# Fitting a nanobody to an acyl carrier protein

How can a binder cover exposed hydrophobic side chains while also satisfying the polar and acidic groups beside them? This is the problem posed by a largely helical site on an acyl carrier protein from Eubacteriales.

Target sequence: MDPQKNDLTEQEELKILGEILEAYIDTPIEKDAFLISDLGLDSFLIVYFISEVDDRFGVTIEMPEHVEYMTVQDVLDQLNQKN

Starting nanobody: QVQLQESGGGLVQAGGSLRLSCAASGRTDDIIVMGWYRQAPGKEREFVATISWRRIKLYADSVKGRFTISRDNAKNTVYLQMNSLKPEDTAVYYCAALILTGSGVRISPQGFEIYWGQGTQVTVSS

All structures and binding outcomes here are computed predictions, with no measurements behind them. Residues are numbered sequentially along each chain, not by an antibody scheme. Every swap is made in the binder, and the template is the best design so far.

## Trial 1

Which word fits the predicted binding of V33A/L58I/I114R against the start: stronger or weaker?

Result: Stronger, and this becomes the template. In CDR2, I58 keeps target S43 and V67 and adds I46, V47 and M63. In CDR3, R114 trades contact with target F44 for a salt bridge to D42. CDR1's smaller A33 retains only target F44, and binder Y37 and T50 lose hydrogen bonds to target S43. Broader packing and charge pairing may outweigh these losses, though no swap is isolated.

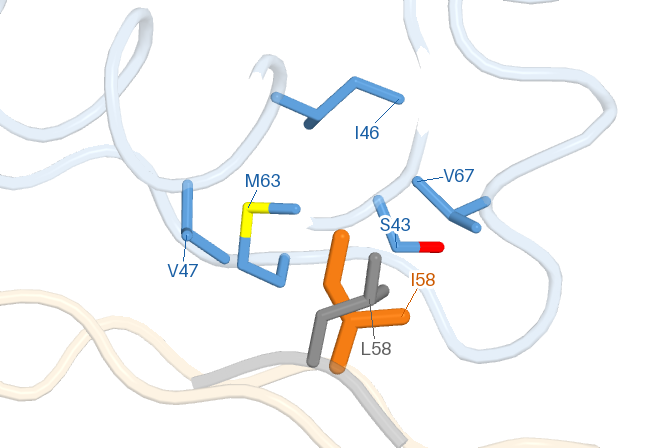
L58I, old side chain gray and new orange, with target S43, I46, V47, M63 and V67 in blue. Each close-up shows one of several predicted models, with close polar atoms joined by dashes; the text goes by what most predictions agree on, which may be fewer bonds.

## Trial 2

Would R106Y outcompete the template for the target?

Result: No, it is predicted to lose badly. This CDR3 arginine forms a salt bridge with target E22, despite lying near target R56. Tyrosine removes both attraction and repulsion and rests against target E52, suggesting that the salt bridge is worth more.

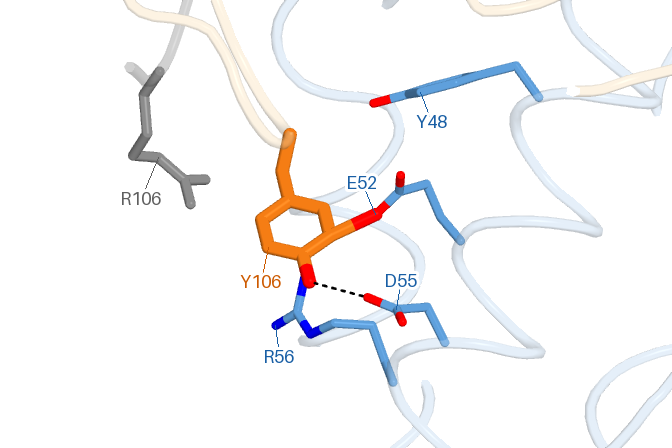
R106Y with target Y48, E52, D55 and R56, the old binder overlaid on the new pose.

## Trial 3

How does I32L look for binding?

Result: Promising: predicted binding improves, and the swap is kept. Both isomers lie against target Y48 from CDR1, so the contacts do not explain the gain.

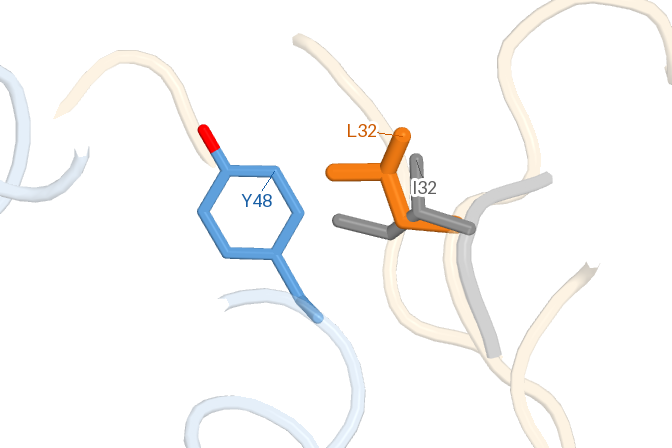
I32L beside target Y48.

## Trial 4

Would G35E/T50S/R54K count as affinity maturation?

Result: No, modelled affinity erodes sharply, and no reliable pose emerges. In the template, CDR1's G35 grazes target F44, while CDR2's T50 meets target S43, F44 and V47, and binder R54 pairs with target D54 and D55. Placing a carboxylate beside F44 is one possible cost.

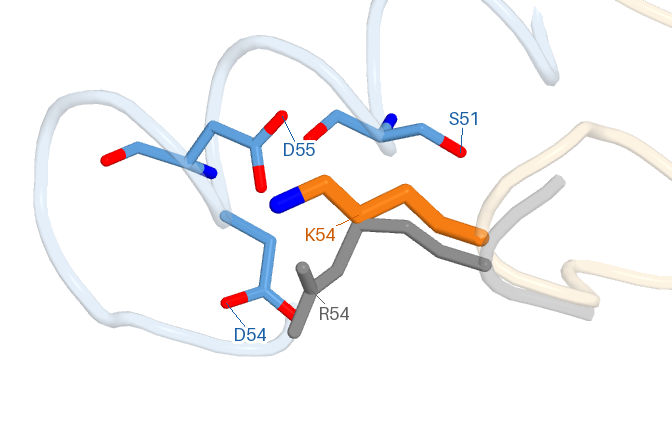
R54K with target S51, D54 and D55, the variant overlaid on the template's pose.

## Trial 5

What happens to binding with A33F/G35L/P109V?

Result: It likely falls steeply, and the pose is uncertain. The template's small CDR1 residues A33 and G35 face target F44, while CDR3's P109 only brushes target A23. Larger side chains may crowd the F44 ring.

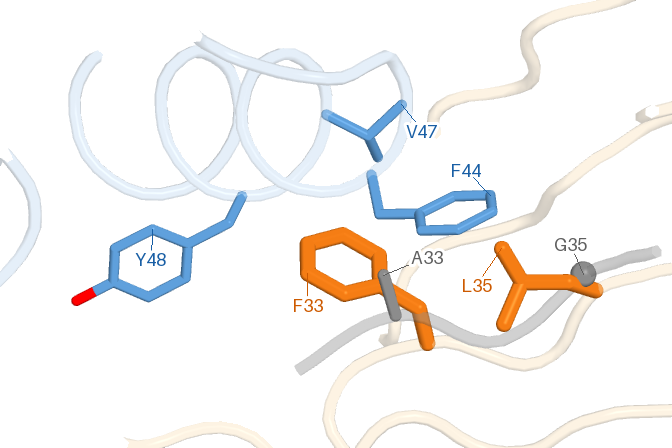
A33F/G35L with target F44, V47 and Y48.

## Trial 6

Is it correct that W53Y/A97R/F112M outperforms the template?

Result: No, it is predicted to underperform greatly. CDR2's W53 covers target Y48, S51 and E52, and CDR3's F112 covers target A23, Y24, L45 and Y48. Neither replacement holds a lasting contact, and binder position 97 still only skims target F44. Binder I107 now reaches target Y48, apparently too little compensation.

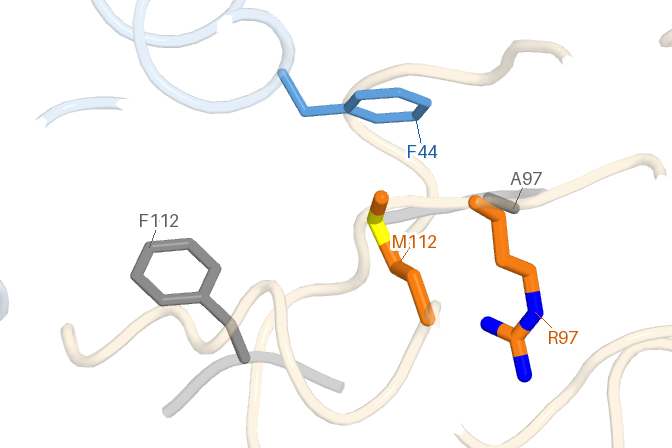
F112M/A97R with target F44, the old binder overlaid on the new pose.

## Trial 7

Stronger or weaker: which describes T50V/S52V/F112Y?

Result: Far weaker in the prediction, with no dependable pose. Valine cannot make the side-chain hydrogen bond from CDR2's S52 to target S51. Binder T50 also loses its hydroxyl, while F112 gains one in largely hydrophobic surroundings. Any of these could contribute.

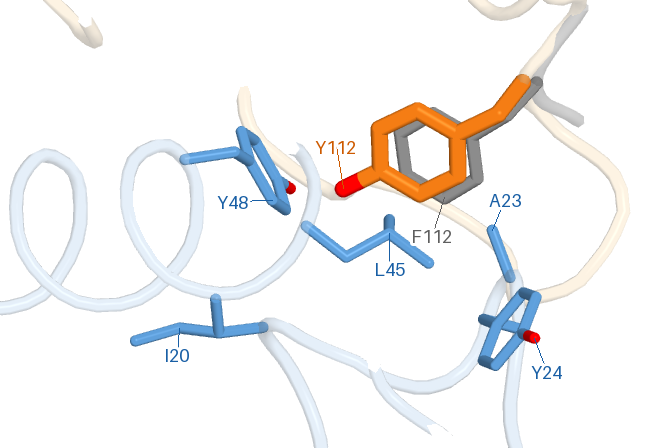
F112Y with target I20, A23, Y24, L45 and Y48, the variant overlaid on the template's pose.

## Trial 8

Would S52M/W53Y/R54Y beat the template to the target?

Result: No, it is expected to lose heavily, and its placement is unresolved. This CDR2 stretch supplies a hydrogen bond to target S51, packing against Y48, and salt bridges to D54 and D55. Removing its serine hydroxyl and positive charge plausibly undoes that polar network.

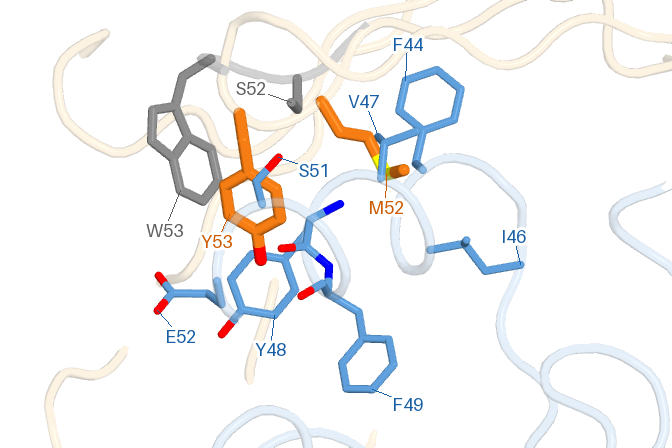
W53Y/S52M overlaid on the template's pose, with target residues including V47, Y48, S51 and E52.

## Trial 9

How does P109Y look for binding?

Result: Unremarkable, with predicted binding about unchanged, so the template stays. The CDR3 proline scarcely reaches target A23 and tyrosine finds no consistent partner, suggesting a peripheral position.

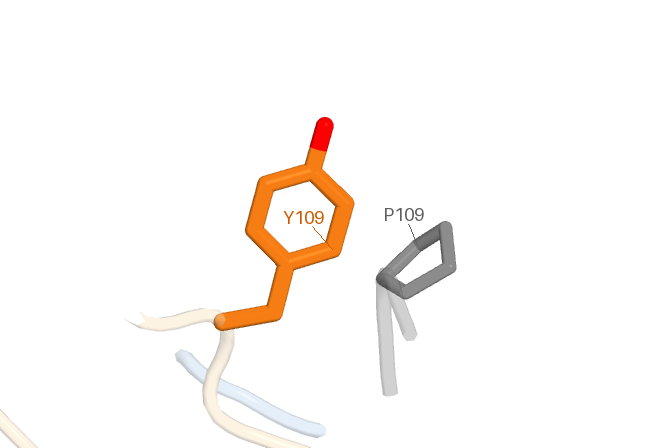
P109Y, the old binder overlaid on the new pose, with no target residue near enough to draw.

## Trial 10

Is K57M/I58V/F112W an affinity-maturing change?

Result: No, computed affinity drops greatly, leaving no trustworthy pose. Binder K57 only grazes target V47 and M63, but I58 and F112 occupy hydrophobic patches. Valine may underfill the patch around target I46, and tryptophan may fit poorly near target Y24.

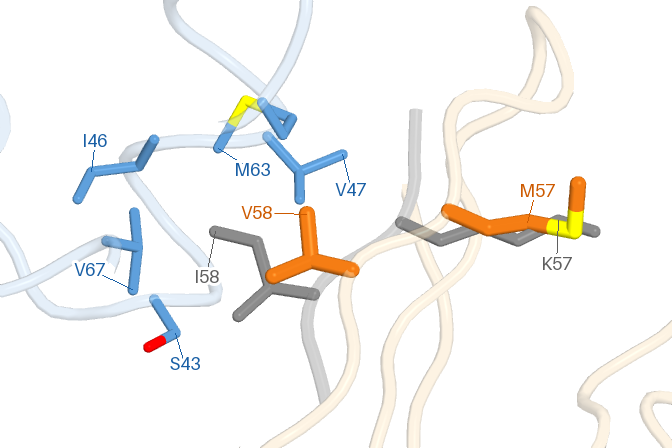
I58V/K57M with target S43, I46, V47, M63 and V67.

## Trial 11

What happens to binding with G35S/R54K/F112V?

Result: It likely goes far down, and the complex cannot be placed reliably. Serine may crowd target F44, lysine may bridge target D54 and D55 less well than arginine's broad guanidinium, and valine lacks phenylalanine's reach. These effects cannot be separated.

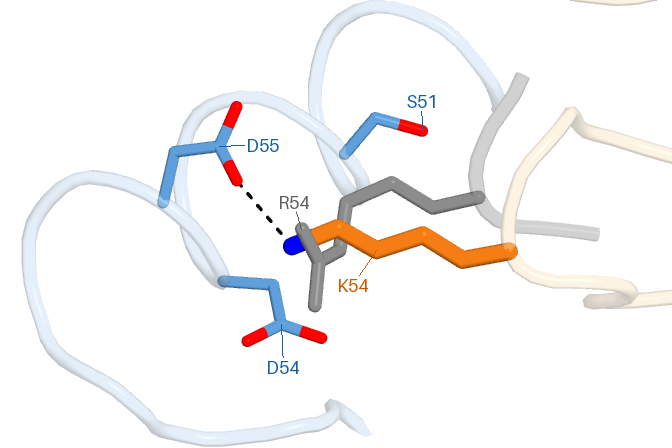
R54K with target S51, D54 and D55.

## Trial 12

Is it fair to say that T50L/I51W/P109M outperforms the template?

Result: No, its predicted binding is far poorer. Binder L50 keeps threonine's partners, while W51 and M109 lose already marginal contacts. Binder Y37 and D61 gain hydrogen bonds to target D42 and H66. However, CDR2 loses its hydrogen bond to target S51, its salt bridge to D55 and the contact of its I56 with target V47, suggesting that added bulk shifts the loop.

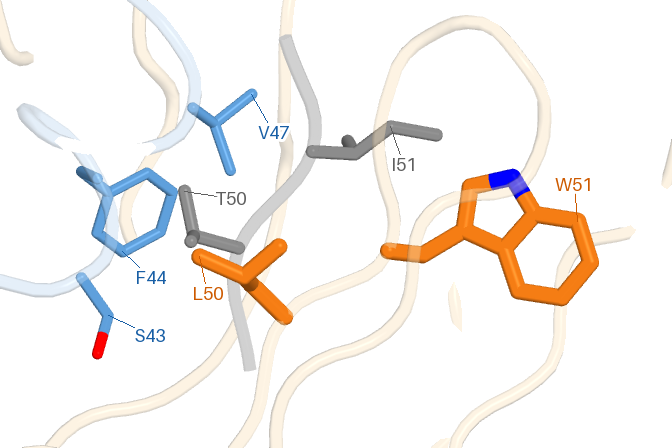
T50L/I51W with target S43, F44 and V47.

## Trial 13

Is L32M/T50L/I56D a stronger or a weaker binder?

Result: Much weaker, as modelled. CDR2's D56 keeps target M63 but loses V47, I50 and S51, plausibly because a carboxylate suits this mostly nonpolar patch poorly. Binder M32 leaves target Y48, while L50 keeps its partners. The hydrogen bond to target S51 disappears, though others form to target I61 and H66.

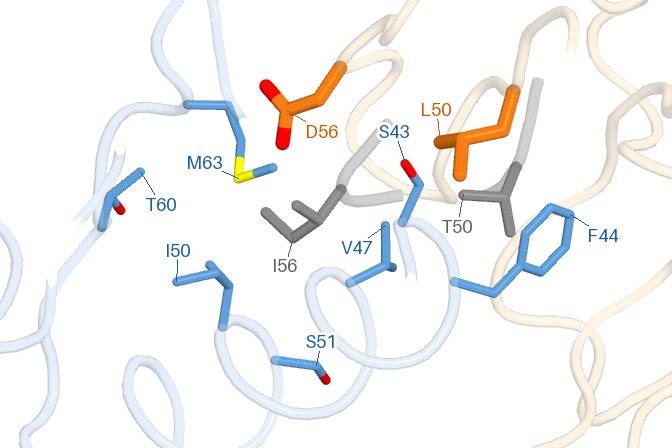
T50L/I56D with target S43, F44, V47, I50, S51, T60 and M63.

## Trial 14

Would R54G/F112N/R114Y outcompete the template?

Result: No, it is predicted to lose. Glycine forfeits the salt bridges to target D54 and D55, and asparagine merely skims target Y24 and L45. Binder Y114 touches target F44 and replaces the D42 salt bridge with a hydrogen bond. Lost charge pairing and hydrophobic cover probably both matter.

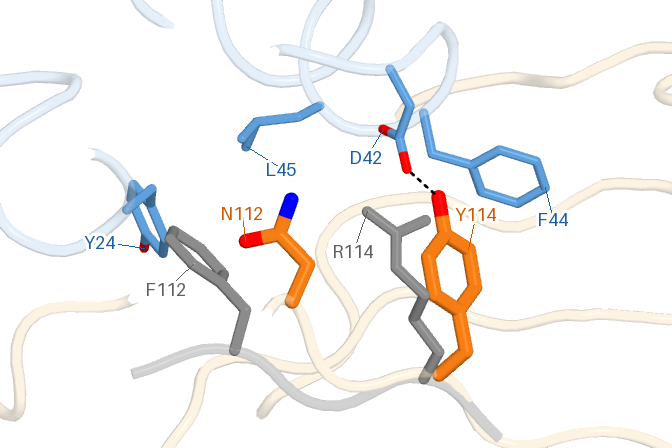
F112N/R114Y with target Y24, D42, F44 and L45, the old binder overlaid on the new pose.

## Trial 15

How does L32M/K57M/G111R look for binding?

Result: Promising: computed binding improves, making this the template. Binder M32 stays against target Y48, while M57 and CDR3's R111 only brush target V47 and A23, respectively. Binder L100 gains contact with target Y48, but it does so in trials 12 and 13 too, so the contacts leave the cause unclear.

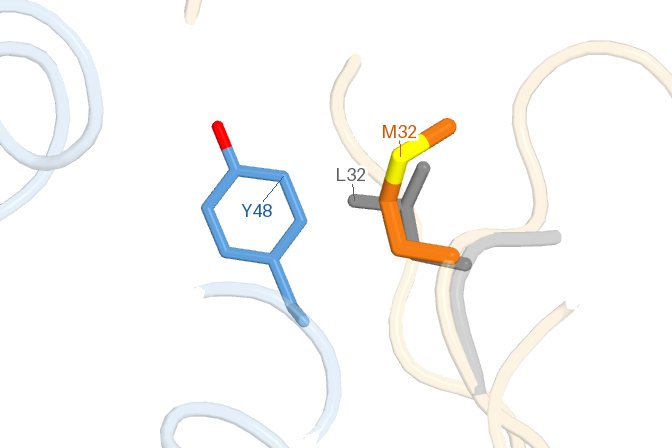
L32M beside target Y48.

## Trial 16

Would F112W be considered affinity-maturing?

Result: No, it erodes predicted affinity. Tryptophan keeps target Y24, L45 and Y48 but loses A23. This lone swap suggests that the patch fits a phenyl ring better than the larger indole.

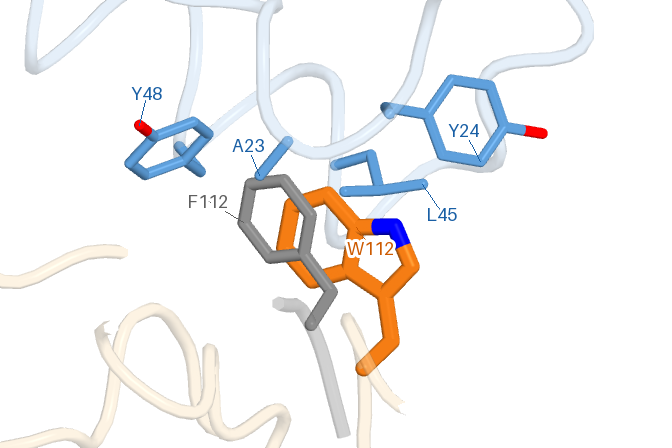
F112W with target A23, Y24, L45 and Y48.

## What the target wants

The best design comes from trial 15 and is predicted to bind far better than the start, from which it differs by I32M/V33A/K57M/L58I/G111R/I114R.

Final sequence: QVQLQESGGGLVQAGGSLRLSCAASGRTDDIMAMGWYRQAPGKEREFVATISWRRIMIYADSVKGRFTISRDNAKNTVYLQMNSLKPEDTAVYYCAALILTGSGVRISPQRFERYWGQGTQVTVSS

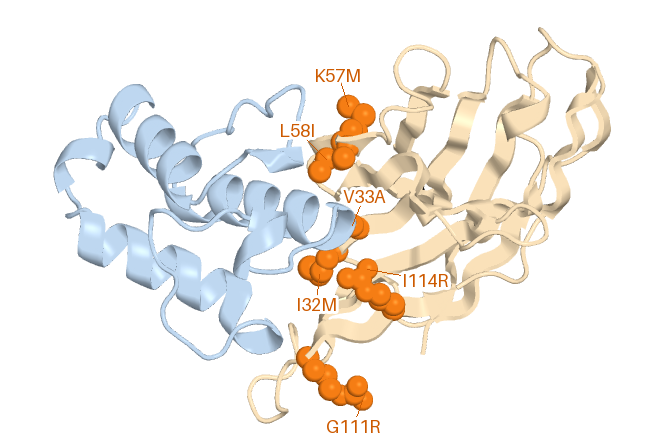
The final complex, target pale blue and binder pale orange, with side chains that differ from the start as orange spheres.

The predictions favor a closely fitted hydrophobic center. Small binder residues A33 and G35 appear to leave room for target F44, which binder Y37, F47, T50, A96 and L98 surround. Aliphatic I56 and I58 cover target V47 and M63, while binder M32, W53, L100 and F112 gather around target Y48. At the edges, the favored design pairs binder R54 with target D54 and D55, binder R114 with target D42, and binder S52 with target S51.

Single swaps give the clearest guidance: leucine over isoleucine at binder position 32, arginine over tyrosine at 106, and phenylalanine over tryptophan at 112. More tentatively, the combined swaps argue against bulk at 33, 35, 50 and 51, an acid at 56, and replacing the binder's S52, W53 or R54.